# Interface mutations in a minibinder against a Rhodobacterales response regulator

The target was a response regulator from Rhodobacterales.

Target sequence: MKDRAVLCLDDEVLVAIDMADMLSENGFSDVSTAFTLRSAAELLERKEIGLAILDVNLGHGETSFEIARRVEEAGGTVVFASGYGAAQLPEEFRGNTILSKPIHERALTAALDRLE

Starting binder sequence: PNLKEVAEILERVPELVKKMTPESRQKVADYIKAIKKYGLPMNEKTAGQLLHIAKRLLAFDIRRARAAGIPNFPQ

Backbone model:
């Protein structure tokens, strides 16, 4: 799992970089960040993502659900991050893991262990 | 708006940095560089995120020291 390419998507720049840093510290060797839907979509055109950590709300009324769908359709795993209580996920993502922001390292590692 | 609150948050970061390994101190410097690079305003949200990151990095240093059997690592 830790050789899988990882995408961290959050419109809050420090949050995205912090998440990528936590994953790298926990042995993930190929971690990419994106701060917008456009850059996330561009990354998906050139790289197969095996694990995506996606903030649900990306500002300006945009959500990460299209990116989530593309990652899962390609065989990857999606974990959502939410900053304001339980996000209402579409039915297709009802079974996906949701982490509460701010994401602490213990919560991240526990969630990743359950996915193995 | 809350200049006093931002200052109070930011004053805590150097206190944490003093307790970190050199590697974690460099990461804090890199996060500060990212704030400048991406033009993030130094408001309560950004200051709070920086403080959260600093706490995480110190906690990481403490955990690694304990796993390596290093007693009395500062907190």
């Amino acid at each position: 799992m830790k050789d899988r390419a990882v995408l961290c998507l959050d419109d809050e720049v420090l949050v995205a970089i912090d998440m990528a840093d936590m994953l790298s510290e926990n042995g993930f060797s190929d971690v990419s960040t994106a701060f917008t839907l456009r850059s996330a979509a561009e990354l998906l055109e050139r790289k197969e993502i095996g694990l995506a950590i996606l903030d649900v709300n990306l500002g300006h009324g945009e959500t990460s659900f299209e990116i989530a769908r593309r990652v899962e359709e390609a065989g990857g795993t999606v974990v959502f991050a939410s900053g304001y209580g339980a996000a209402q996920l579409p039915e297709e993502f009802r079974g996906n893991t949701i982490l509460s922001k701010p994401i602490h390292e213990r919560a991240l590692t526990a969630a990743l262990d359950r996915l193995e | 708006p809350n200049l006093k609150e931002v200052a109070e948050i930011l004053e805590r970061v150097p206190e944490l940095v003093k307790k970190m390994t050199p590697e974690s101190r460099q990461k804090v410097a890199d996060y500060i560089k990212a704030i400048k690079k991406y033009g993030l305003p130094m408001n309560e949200k950004t200051a709070g995120q920086l403080l959260h990151i600093a706490k995480r990095l110190l906690a990481f240093d403490i955990r690694r020291a304990r796993a390596a059997g290093i007693p009395n690592f500062p907190q």

All structures and effects on binding were computed from predictions of the interface, and none was measured.

## Binder helices 2 and 3 opposite target D21, E25 and E105

When R63H was made in the starting binder, the initial baseline, predicted binding went down. R63, on helix 3, had formed a salt bridge with target E105, whereas histidine made no lasting contact. The shorter, mostly uncharged side chain probably could not replace arginine as a partner for that carboxylate.

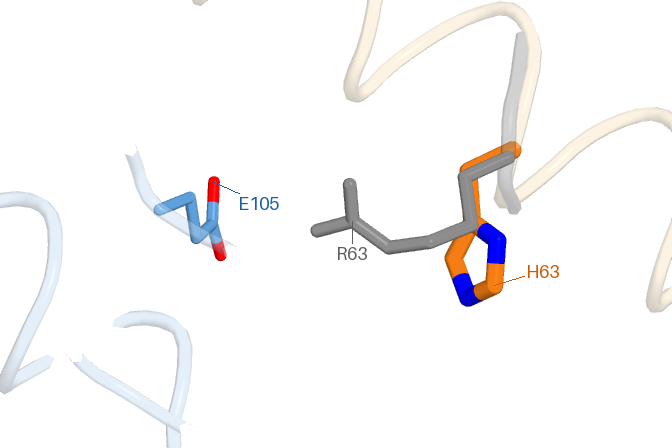
R63H near target E105, with the old side chain in gray, the new one in orange and the target in blue. Throughout, dashed lines are the polar contacts of just the one model drawn; the text counts only contacts that most of the models share.

In the case of K27E, predicted binding became much worse. K27, on binder helix 2, had rested against target D21 and paired with the charges of D21 and E25. The variant could not be placed reliably on the target, plausibly because glutamate turned attraction into repulsion.

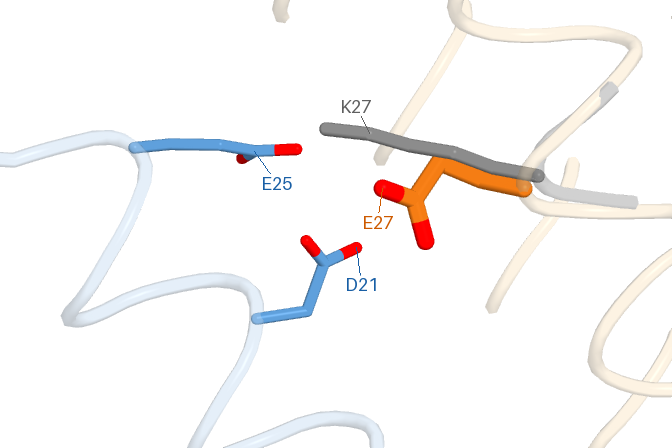
K27E overlaid on the baseline pose, with target D21 and E25.

Computed against the baseline, R56H was strongly negative for binding. R56, on binder helix 3, had formed salt bridges with target D18, D21 and E25 while lying against M22. With histidine, no dependable binding mode emerged, suggesting that this acidic cluster called for arginine's reach and charge.

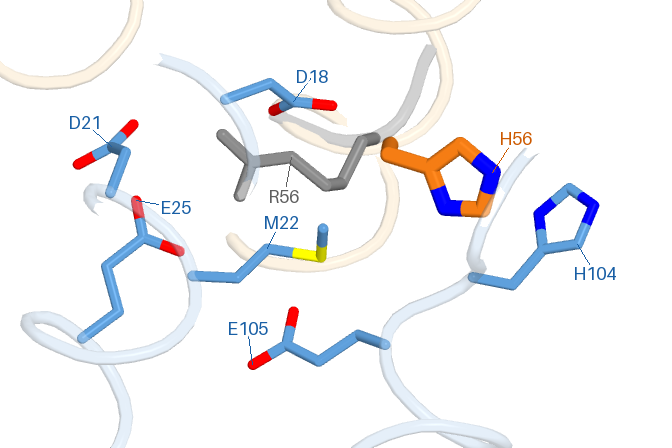
R56H overlaid on the baseline pose, with target residues including D18, D21, M22 and E25.

R56Q appeared highly detrimental to predicted binding, and the binder's placement was again uncertain. Glutamine can donate hydrogen bonds but carries no charge, so polarity alone seemed insufficient among the target's carboxylates.

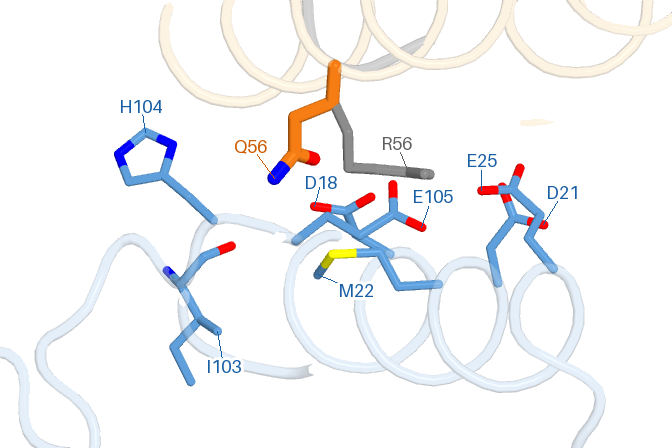
R56Q superimposed on the baseline pose, with target residues including D18, D21, M22 and E25.

The predicted effect of F60Y on binding was neutral. Either ring on binder helix 3 lay against target E25, and the added hydroxyl gained no new interaction. Elsewhere, binder K27 lost its packing against target D21. The baseline kept F60.

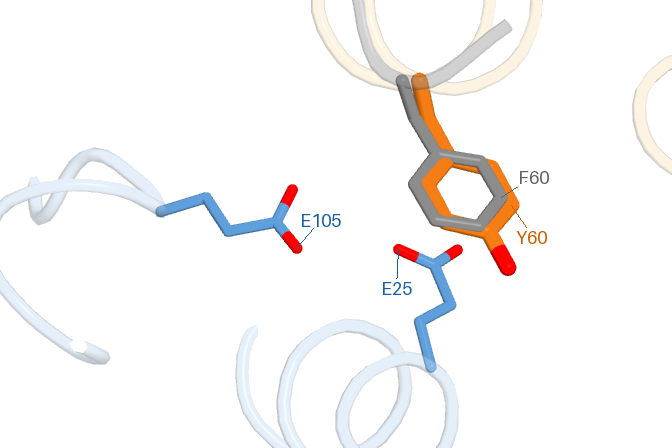
F60Y beside target E25 and E105.

With K27Q in the binder, predicted binding fell sharply, and the complex had no well-defined arrangement. Glutamine removed the charge that had paired with target D21 and E25 without adding a negative one. Repulsion was therefore unlikely to be the whole explanation for K27E, since losing lysine seemed costly in itself.

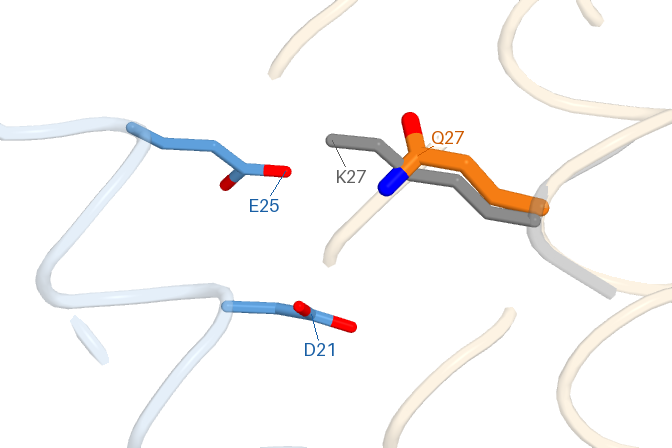
K27Q beside target D21 and E25.

## The surface around target L14 and D18, and binder helix 1

As for K27R combined with Q49F, modelled binding became much worse. Arginine kept the salt bridge to target D21 but lost the packing there and the bridge to E25. On binder helix 3, Q49 had contacted target L14, while phenylalanine also covered V15 and D18. Binder H52 gained a hydrogen bond to target D18, and binder L40 lost contact with target V13. Neither mutation was tested alone, so the decline could not be assigned to either.

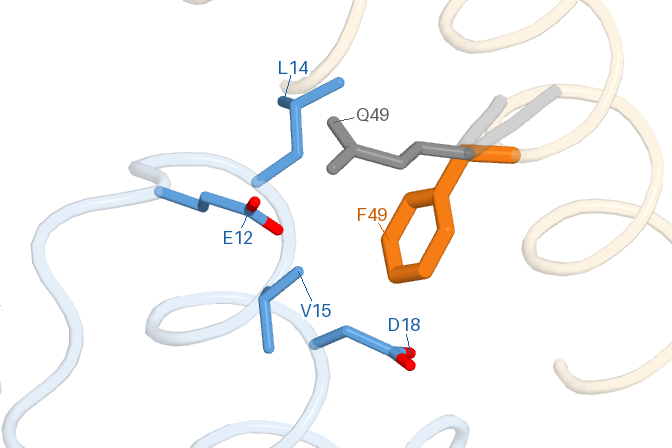
Q49F with target E12, L14, V15 and D18.

Relative to the baseline, the computed outcome of V13I in the binder was flat for binding. Neither valine nor isoleucine at this helix 1 position engaged the target consistently. Binder Q49 picked up a contact with target V15 without evident benefit, and the mutation was not kept.

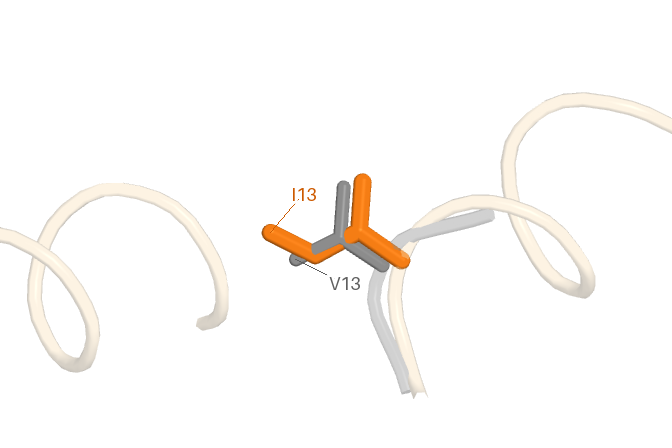
Binder mutation V13I, with no target residue near enough to be drawn.

Y38K together with I53L appeared severely detrimental to predicted binding. Y38, on binder helix 2, had packed against target V13 and F35, and I53, on helix 3, against target D18. The variant yielded no trustworthy complex. Replacing an aromatic ring with a charge beside a hydrophobic patch was a plausible cause, but the altered branching at position 53 may also have mattered.

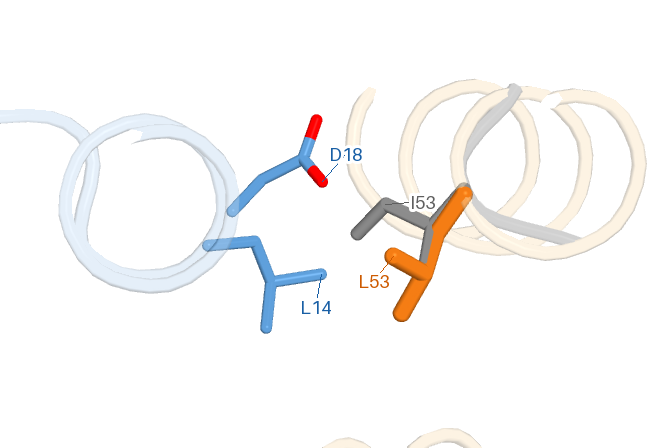
I53L overlaid on the baseline pose, with target L14 and D18.

The modelled effect of I53V on binding was negative. Valine, one carbon smaller, still touched target D18. Binder Q49 gained contact with target V15 and a hydrogen bond to D18, while binder K45 lost its salt bridge to target E12. These shifts did not clearly explain the decline, although valine may have filled the space less well. The starting design remained the baseline.

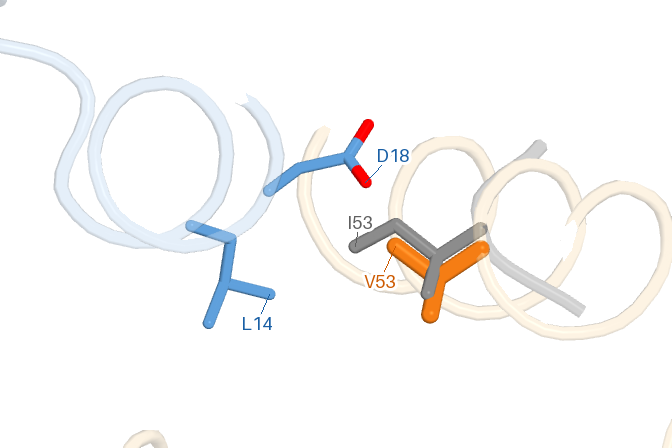
I53V with target L14 and D18.

## The target helix at D21 and E25

When F60R was introduced, predicted binding went up. Arginine preserved the packing against target E25 and added a salt bridge to it, which neither phenylalanine nor tyrosine could offer and which probably explained the gain. Other contacts shifted: binder K27 lost its bridge to target E25 and its packing against D21, binder R56 lost its bridge to target D21, and binder Q49 reached target V15. This variant became the baseline.

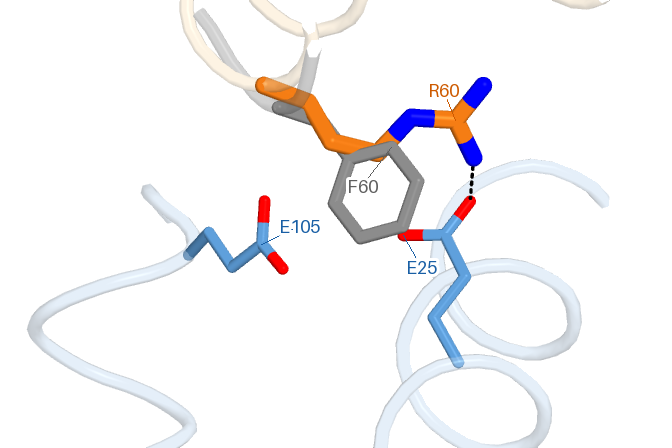
F60R beside target E25 and E105.

For Y31F, predicted binding stayed about where it was. The ring on binder helix 2 still lay against target I17 and D18, but the hydrogen bond to D21 disappeared with the hydroxyl. Binder K27 and R56 regained their lost contacts with target D21, possibly compensating. Y31 was retained.

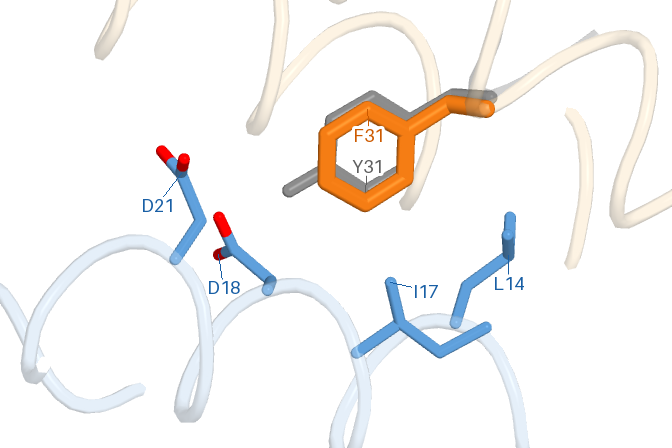
Y31F with target L14, I17, D18 and D21.

## Binder helix 3 along the target helix and loops

Computed against the F60R baseline, T46A was strongly negative for binding. Both threonine and alanine only grazed target L14. Binder R56 lost its packing against target D18, while binder K45 gained packing against target E12, as did binder H52 against target P102 and H104. The contacts did not account for so large a drop, and T46 stayed.

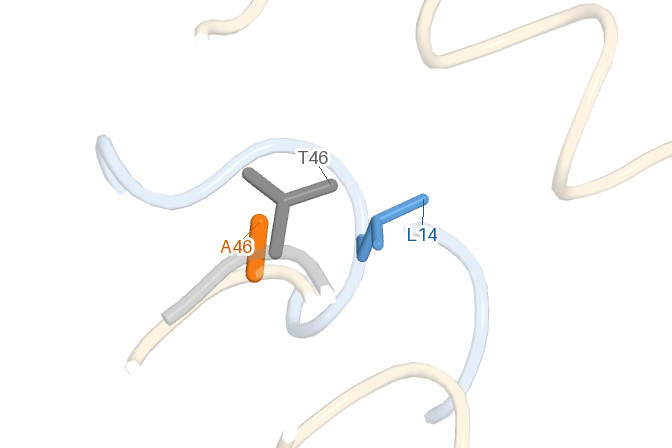
T46A beside target L14.

L50F together with H52F appeared beneficial to predicted binding. Binder position 50 remained in marginal contact with target L14. H52 had only brushed target D18, P102, I103 and H104, whereas F52 settled against the loop residues P102 and H104. Binder Q49 also gained a hydrogen bond to target E12. Phenylalanine often stacks well against proline and histidine rings, which offered a possible explanation, but no variant separated the two mutations. Both joined F60R in the baseline.

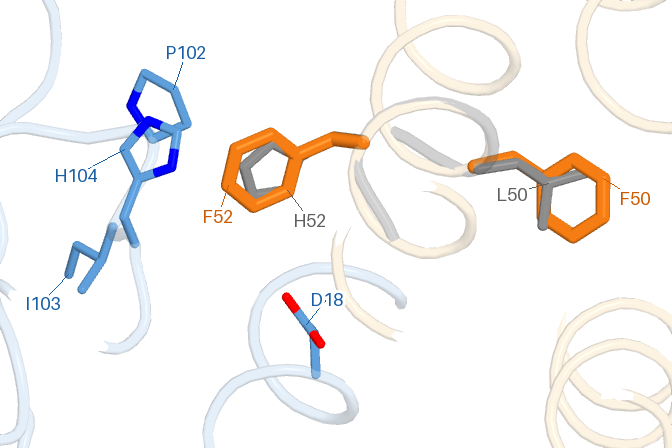
H52F and L50F with target D18, P102, I103 and H104.

The computed effect of K45E on binding was neutral. Lysine's salt bridge with target E12 gave way to a close approach of negative charges. The contacts left this tolerance unexplained, though a loop residue such as E12 may be able to adjust. The mutation was not carried forward.

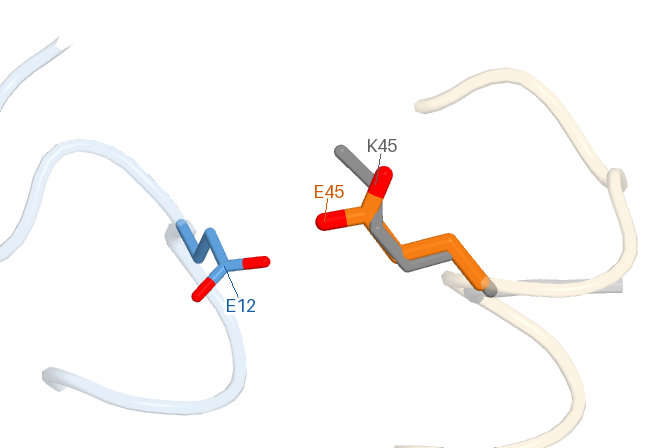
K45E beside target E12.

When Q49M and R56M were made together, predicted binding dropped steeply, and the baseline stood. Binder Q49 had hydrogen-bonded to target E12 and contacted L14 and V15. Binder R56 had packed against target D18 and M22 and formed salt bridges with D18 and E25. With nonpolar methionine at both positions, no reliable docking arrangement was found. This resembled the other R56 replacements, although a contribution from Q49M could not be excluded.

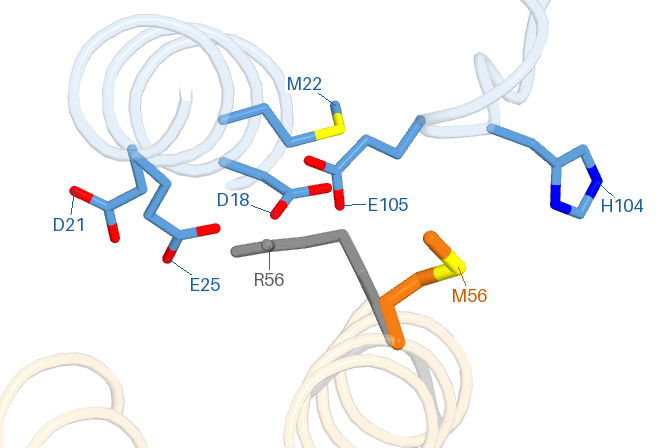
R56M overlaid on the baseline pose, with target residues including D18, D21, M22 and E25.

## The interface as a whole

The best design carried L50F, H52F and F60R. Its interface was modelled with confidence, and its predicted binding was far better than that of the starting binder.

Final binder sequence: PNLKEVAEILERVPELVKKMTPESRQKVADYIKAIKKYGLPMNEKTAGQFLFIAKRLLARDIRRARAAGIPNFPQ

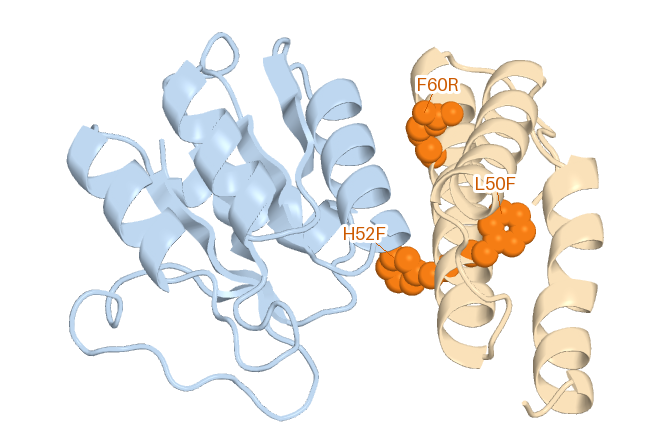
The final complex, with the target in pale blue, the binder in pale orange and side chains that differ from the start as orange spheres.

The predictions favored long, positively charged binder side chains facing the target's acidic helical surface: K27 opposite D21, R56 opposite D18 and E25, R60 opposite E25, and R63 opposite E105. Not every salt bridge mattered equally, since reversing the charge of binder K45 beside target E12 changed little.

Aromatic and aliphatic residues supplied much of the remaining modelled interface. Binder Y31, where phenylalanine served about as well, covered target I17 and D18. Binder I35, Y38, L40 and I53 lined the hydrophobic patch of target V13, L14 and F35, and binder Q49 spanned target E12, L14 and V15. Binder F50 and F52 were favored as a pair, with F52 against target P102 and H104.

The predictions argued against neutral or acidic replacements for binder K27, removing the charge of R56 or R63, and shrinking I53 or T46, even though T46 scarcely met the target. They also disfavored K27R with Q49F, and Y38K with I53L, as combinations.